# A nanobody against a YhgA-like transposase domain

The target is a bacterial putative transposase, a YhgA-like domain-containing protein.

Target sequence: MNNNPKTHDALFKWLITSFTEEFFAHYFPEIEIGQYRFIDKEFISKYEALKESLKGDLFLVMEIEIDGQLRETVIQIEHQSQKEDMSKRVFKYACYAWLLKEKPVWSIVIYTDETVWRKQMPDSFWFGFDRVHKKQHYYFDVIKVKAEKKC

Starting nanobody, numbered sequentially: QVQLVESGGGLVQAGDSLRLSCAASGRTSSSSLVGWFRQALGKEREFVAVINIRGDSKYYTDSVKGRFTISRDNAKNTVYLQMNSLKPEDTAVYYCARPKGPLFFLFSFGEEDNYWGQGTQVTVSS

Predicted complex (target, then binder):
């Protein structure tokens, strides 16, 4: 396979943008979705300094059904081809997304690495001090694409 | 189970054209993707092109854009890769692949996640 991470990110982005409904139907079948639009250009226009660091990221506004009503949610999708902790990066860009749209942010990290995970990759970012103030946690969804190896 | 057979490779000179074929047999899944990959001697397998089942969505790696065209003939259950303006850098074994499950398995590029053919050699001399 091509070892250039930029090439993997581009194929990933093409697959998600071309098959958005199929992606959500497969991984989140319990979620009813409505209309959506990708906002990557708007994001980059506002935060131009982040352009080079956002190569594997997708952002979209999507209607999801909550309590019988369709509500707009910002979706952040991150691709990672290696087994790396993405929690700080996810939190950072979720904050930028919130500042841009002031809508709830649903973050999803998709790992395409070939390794077998002995432990689940982190699904939250936290900061704070136990005895001084409460810890702050931002939770996100994690998807591992590759099937477990057979014995 | 799906079997994939590549054909159409050979030895050609720079600037020549070749058309590769990927014939599939067996039950095809509802996933919708067929991809072409290549592996040069001593290098890792790399993505070349992908097409969906309808033939209306295609994607190419940058180094082949404008020179290669992926297409399909659903009646023959065959996917083609038309390679024009071949360069010595295109020399490789060319493989077709089809994901076993969710359409995103092509990201993984692992043998266990995809059906792979045995490959066809393309050699481009200067």

All structures and outcomes here are a structural model's predictions, plausible but unverified by measurement.

## CDR2 and CDR3 against the target's helices

Trial 1. Is the N52D variant a stronger or weaker binder than the starting design?

Result: Stronger, by prediction, so it becomes the reference, the best design so far. In CDR2, Asp52 rests against target Phe19 just as Asn52 did, while binder Asp113 loses touch with target Lys146. These contacts do not explain the gain.

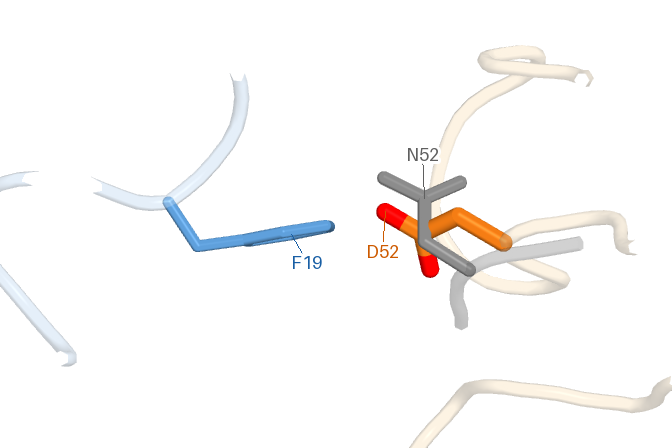
N52D beside target Phe19, with the old side chain gray, the new one orange and target residues blue. Each close-up shows one of several predicted models, with close polar atoms joined by dashes; the discussion ignores those that don't recur across predictions.

Trial 2. Does the K58F/P102T/S108H/E112R variant lose affinity?

Result: No, predicted affinity is preserved, and the reference stays. Phe58 in CDR2 gains a backbone hydrogen bond to target Trp14. In CDR3, Thr102 keeps proline's contact with target His26, His108 hydrogen-bonds to the backbone of target Thr112 and Val145, and Arg112 reaches target Lys150. Added contacts need not bring a net benefit.

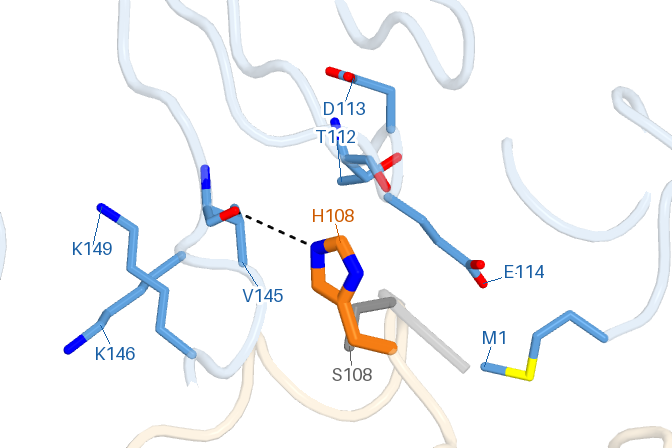
S108H near target Thr112, Val145 and Lys146.

Trial 3. Is F109L bad news for binding?

Result: No, the prediction is neutral, and the reference stands. Phe109 only grazed target His8, whereas leucine lies against target Thr112. The pose shifts, with binder Phe105 gaining target Phe12 as binder Phe107 loses it, so gains and losses may cancel.

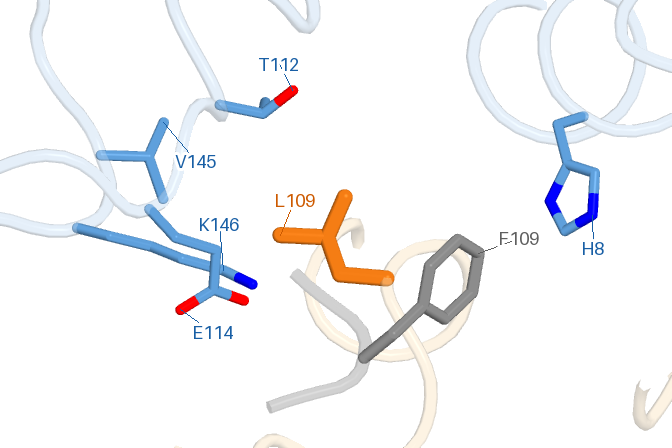
F109L near target His8 and Thr112.

Trial 4. Can P102N/L103I/F109L/D113G be regarded as beneficial?

Result: No, it is predicted to be inconsequential and is not kept. In a shifted pose, Asn102 trades proline's contact with target His26 for a hydrogen bond to Tyr27. Ile103 keeps target Phe19 and exchanges Glu22 for Leu15. Leu109 hardly reaches the target, and binder position 113 has no steady partner before or after.

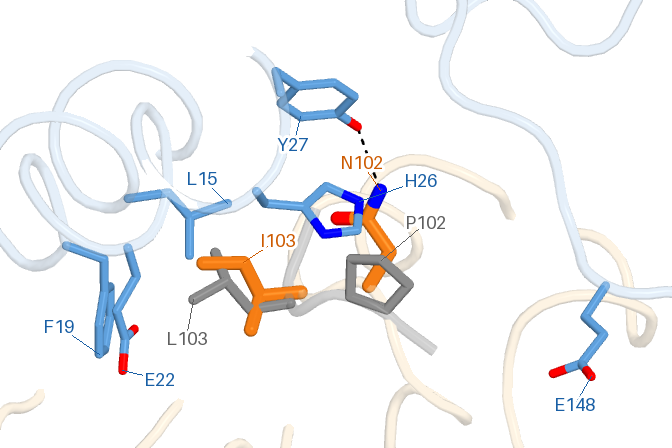
L103I and P102N near target Leu15, Phe19, His26 and Tyr27.

Trial 5. Could Y59F give the binder a tighter hold?

Result: Yes, a tighter hold is predicted, making this the reference. Either CDR2 ring sits against target Ala10, Leu11 and Trp14, and binder Lys58 now adds a backbone hydrogen bond to Trp14. This nonpolar patch probably suits a ring without a hydroxyl.

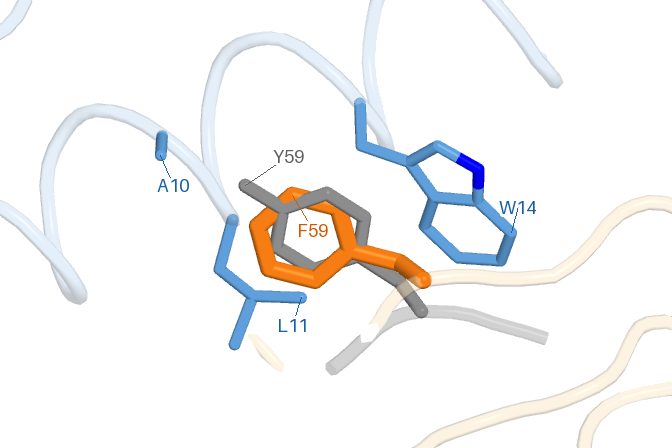
Y59F against target Ala10, Leu11 and Trp14.

## The middle of CDR3 and neighbouring loops

Trial 6. Is the S108V variant stronger or weaker?

Result: Neither, it is predicted to be about on par, and the reference stays. Serine only brushed target Glu114 and Lys146, and valine finds no steady partner as the pose shifts. There was apparently little to lose.

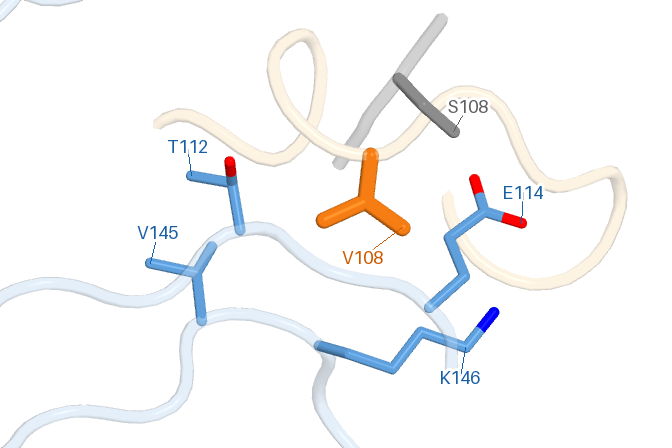
S108V near target Glu114 and Lys146.

Trial 7. Does the F59P/L106V/F107Y variant lose affinity?

Result: Yes, predicted affinity falls sharply, and the variant is dropped. It has no reliable pose, so only the old contacts offer clues. Proline removes the ring against target Trp14 and may distort CDR2. Valine shortens a side chain that reached target Phe12 and Leu15, and tyrosine adds a hydroxyl to the ring beside target Val145 and Lys146. Their effects cannot be separated.

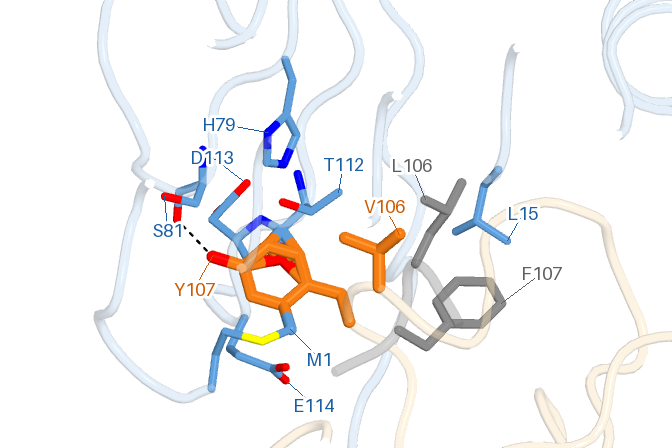
F107Y and L106V, with target Leu15, His79 and Thr112.

Trial 8. Is L33I/L103Y/F107Y/F109M bad news for binding?

Result: Yes, predicted binding suffers, and the reference stands. The pose shifts, and Tyr107 moves from target Val145 and Lys146 to Leu11, Phe12 and Leu15, hydrogen-bonding to the His8 backbone. Tyr103 leaves target Phe23, His26 and Tyr27 for Leu15 and Phe19, while Met109 gives up target His8. Ile33 in CDR1 loses target Trp14, as does the backbone of binder Lys58. The poorer hold on Trp14 may contribute.

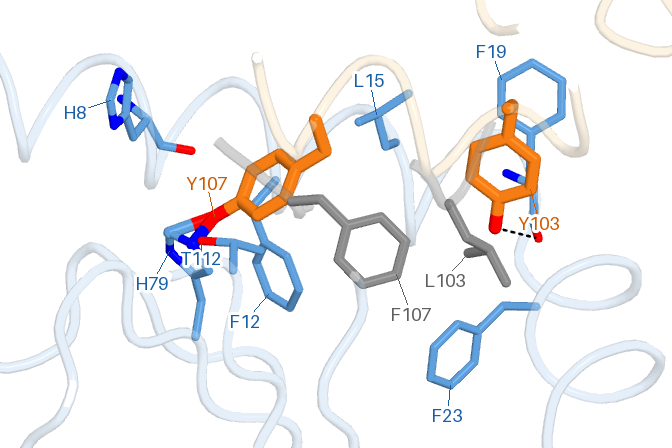
F107Y and L103Y near target His8, Phe12, Leu15 and Phe19, with the old binder overlaid on the new pose.

Trial 9. Can K58T/F107H/S108V/G110Y be regarded as beneficial?

Result: Yes, it is predicted to be beneficial and becomes the reference. Gly110 had no steady contact, but Tyr110 lies against target Thr112, Glu114, Val145 and Lys146 and hydrogen-bonds to the Thr112 backbone. His107 largely withdraws from that patch, Val108 grazes target Leu11 and Leu15, and Thr58 keeps the backbone bond to target Trp14. The pose shifts, and binder Arg54 gains a salt bridge with target Glu22. Tyrosine's broad ring and polar tip plausibly suit its mixed surroundings, though its contribution is not isolated.

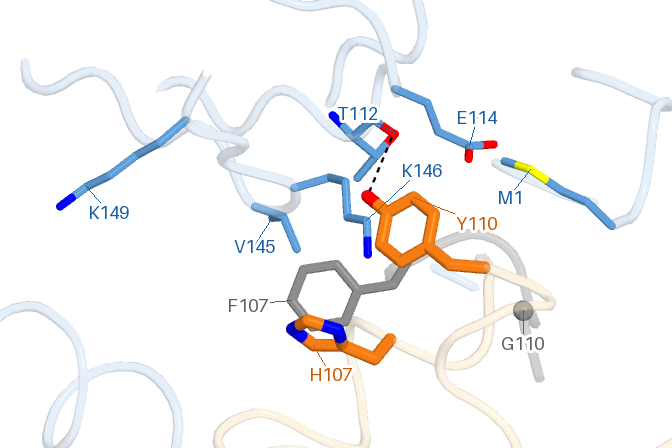
G110Y and F107H near target Thr112, Glu114, Val145 and Lys146.

## CDR3 near target Val145 and Lys146

Trial 10. Could D113W give the binder a tighter hold?

Result: No, the predicted hold is far looser, so the reference stays. Binder Asp113 had come to form a salt bridge with target Lys146, and tryptophan finds no steady partner. The pose shifts, costing binder Tyr110 its hydrogen bond and binder Phe47 its contact with target Leu11. Glycine was tolerated in trial 4, when the bridge was absent, so the lost charge in this pose, the added bulk or both may be responsible.

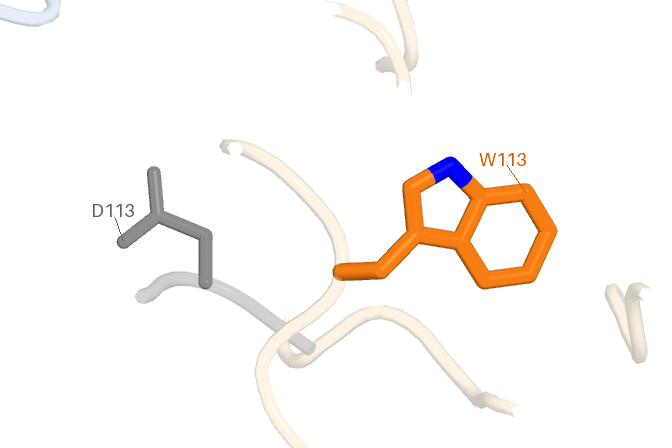
D113W, with the old binder overlaid on the new pose and no target residue close enough to draw.

Trial 11. Is the L106D variant stronger or weaker?

Result: Far weaker, by prediction, and it is discarded. Leu106 nestled against target Phe12, Phe23 and Val145, whereas aspartate only skims target Tyr27, Val145 and Lys146. A carboxylate is probably too costly to bury among nonpolar side chains. Binder Asp113 also loses its salt bridge.

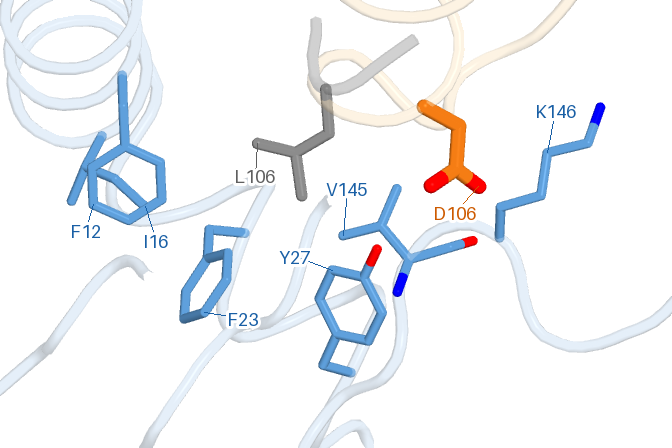
L106D among target Phe12, Ile16, Phe23 and Val145.

## Across the CDR loops

Trial 12. Does the L33K/D52Y/T58D/F104Y variant lose affinity?

Result: Yes, a large loss is predicted, and the reference stays. No dependable pose emerges. Lys33 puts a charge where leucine met target Trp14 and Phe19, and Tyr52 adds bulk beside the same rings. Asp58 brings another charge near Trp14, while Phe104 had no steady contact to lose. Disturbing this aromatic patch is a plausible cause, though no single replacement can be blamed.

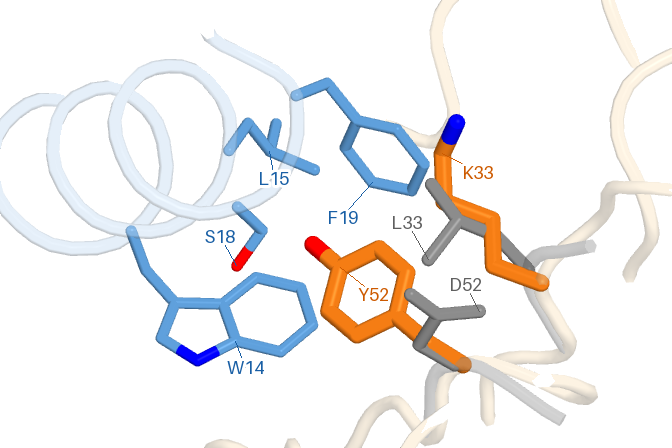
L33K and D52Y near target Trp14 and Phe19, with the variant overlaid on the earlier pose.

Trial 13. Is L103M/F104I/F105Y/F109I bad news for binding?

Result: Yes, binding is predicted to suffer, and the variant is set aside. Met103 releases target His26, and Tyr105 loses phenylalanine's contacts with target Phe19, Glu22 and Phe23, although Ile104 picks up Phe23 and His26. Phe109 had settled against target His8, Leu11, Phe12 and Leu15, of which isoleucine keeps only Leu11 while reaching Met1 and Thr112. The lost aromatic packing probably outweighs the gains.

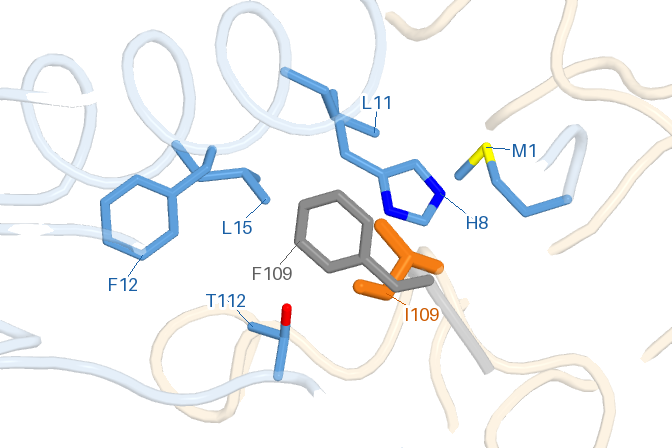
F109I near target Met1, His8, Leu11, Phe12 and Leu15.

Trial 14. Can F104M/F109Y/Y110A be regarded as beneficial?

Result: No, it is predicted to be detrimental, and the reference stands. Position 104 has no steady contact either way. Tyr109 leaves target Leu11, Phe12 and Leu15, perhaps because its hydroxyl suits them poorly. Ala110 loses all of tyrosine's contacts, and binder Asp113 loses its salt bridge. Any of these losses could matter.

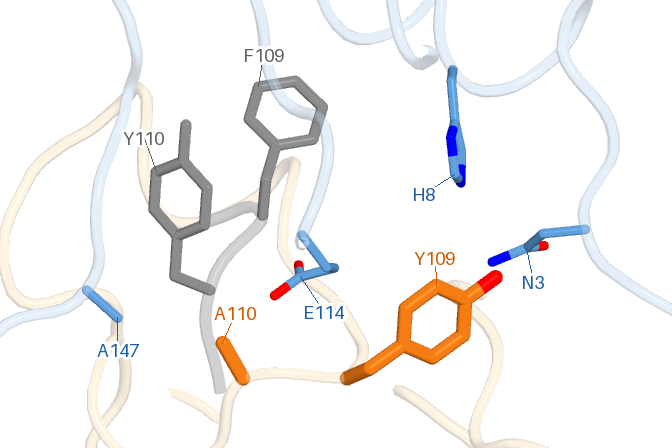
F109Y and Y110A near target His8 and Glu114, with the old binder overlaid on the new pose.

Trial 15. Could I51L/I53T/N114Q give the binder a tighter hold?

Result: Yes, the predicted hold tightens, and this becomes the reference. None of these CDR2 and CDR3 positions steadily touches the target before or after, but binder Asp52 now rests against target Trp14. The effect may be indirect, through loop shape.

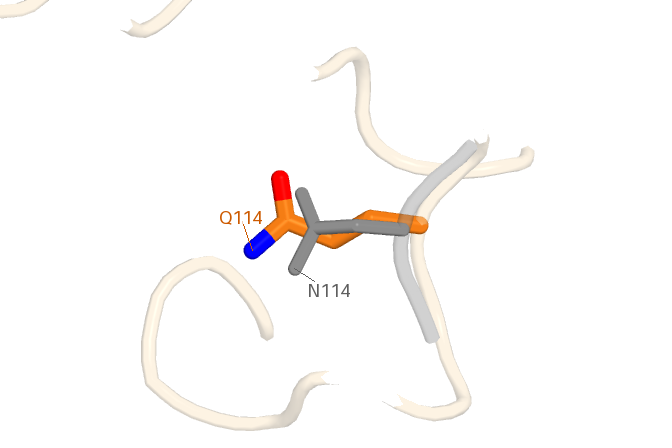
N114Q, with no target residue close enough to draw.

## The complete interface

The best design carries the replacements from trials 1, 5, 9 and 15. It has a confidently modelled interface and is predicted to bind far better than the starting nanobody.

Final sequence: QVQLVESGGGLVQAGDSLRLSCAASGRTSSSSLVGWFRQALGKEREFVAVLDTRGDSTFYTDSVKGRFTISRDNAKNTVYLQMNSLKPEDTAVYYCARPKGPLFFLHVFYEEDQYWGQGTQVTVSS

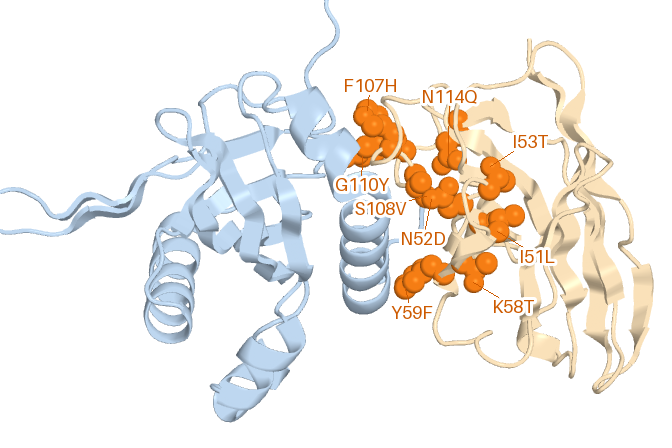
The final complex, with the target pale blue, the binder pale orange and side chains that differ from the start as orange spheres.

## What this target wants

The predictions favor nonpolar side chains against the target's helices. Binder Phe59 covers target Ala10, Leu11 and Trp14, and binder Leu33 meets Trp14 and Phe19. In CDR3, Phe105 lies on target Phe19 and Phe23, Leu106 among Leu15, Ile16, Phe23 and Val145, and Phe109 against His8, Leu11, Phe12 and Leu15.

Around this core, they favor matched polar groups: binder Arg54 with target Glu22, binder Asp113 with target Lys146, and binder Tyr110 against the backbone of target Thr112. Aspartate is preferred to asparagine at binder position 52, for unclear reasons.

The clearest things to avoid are a negative charge at binder position 106 and tryptophan in place of Asp113. Evidence from combined replacements also argues, less firmly, against proline at 59, lysine at 33, hydroxyls on the rings at 105 and 109, and shrinking Tyr110.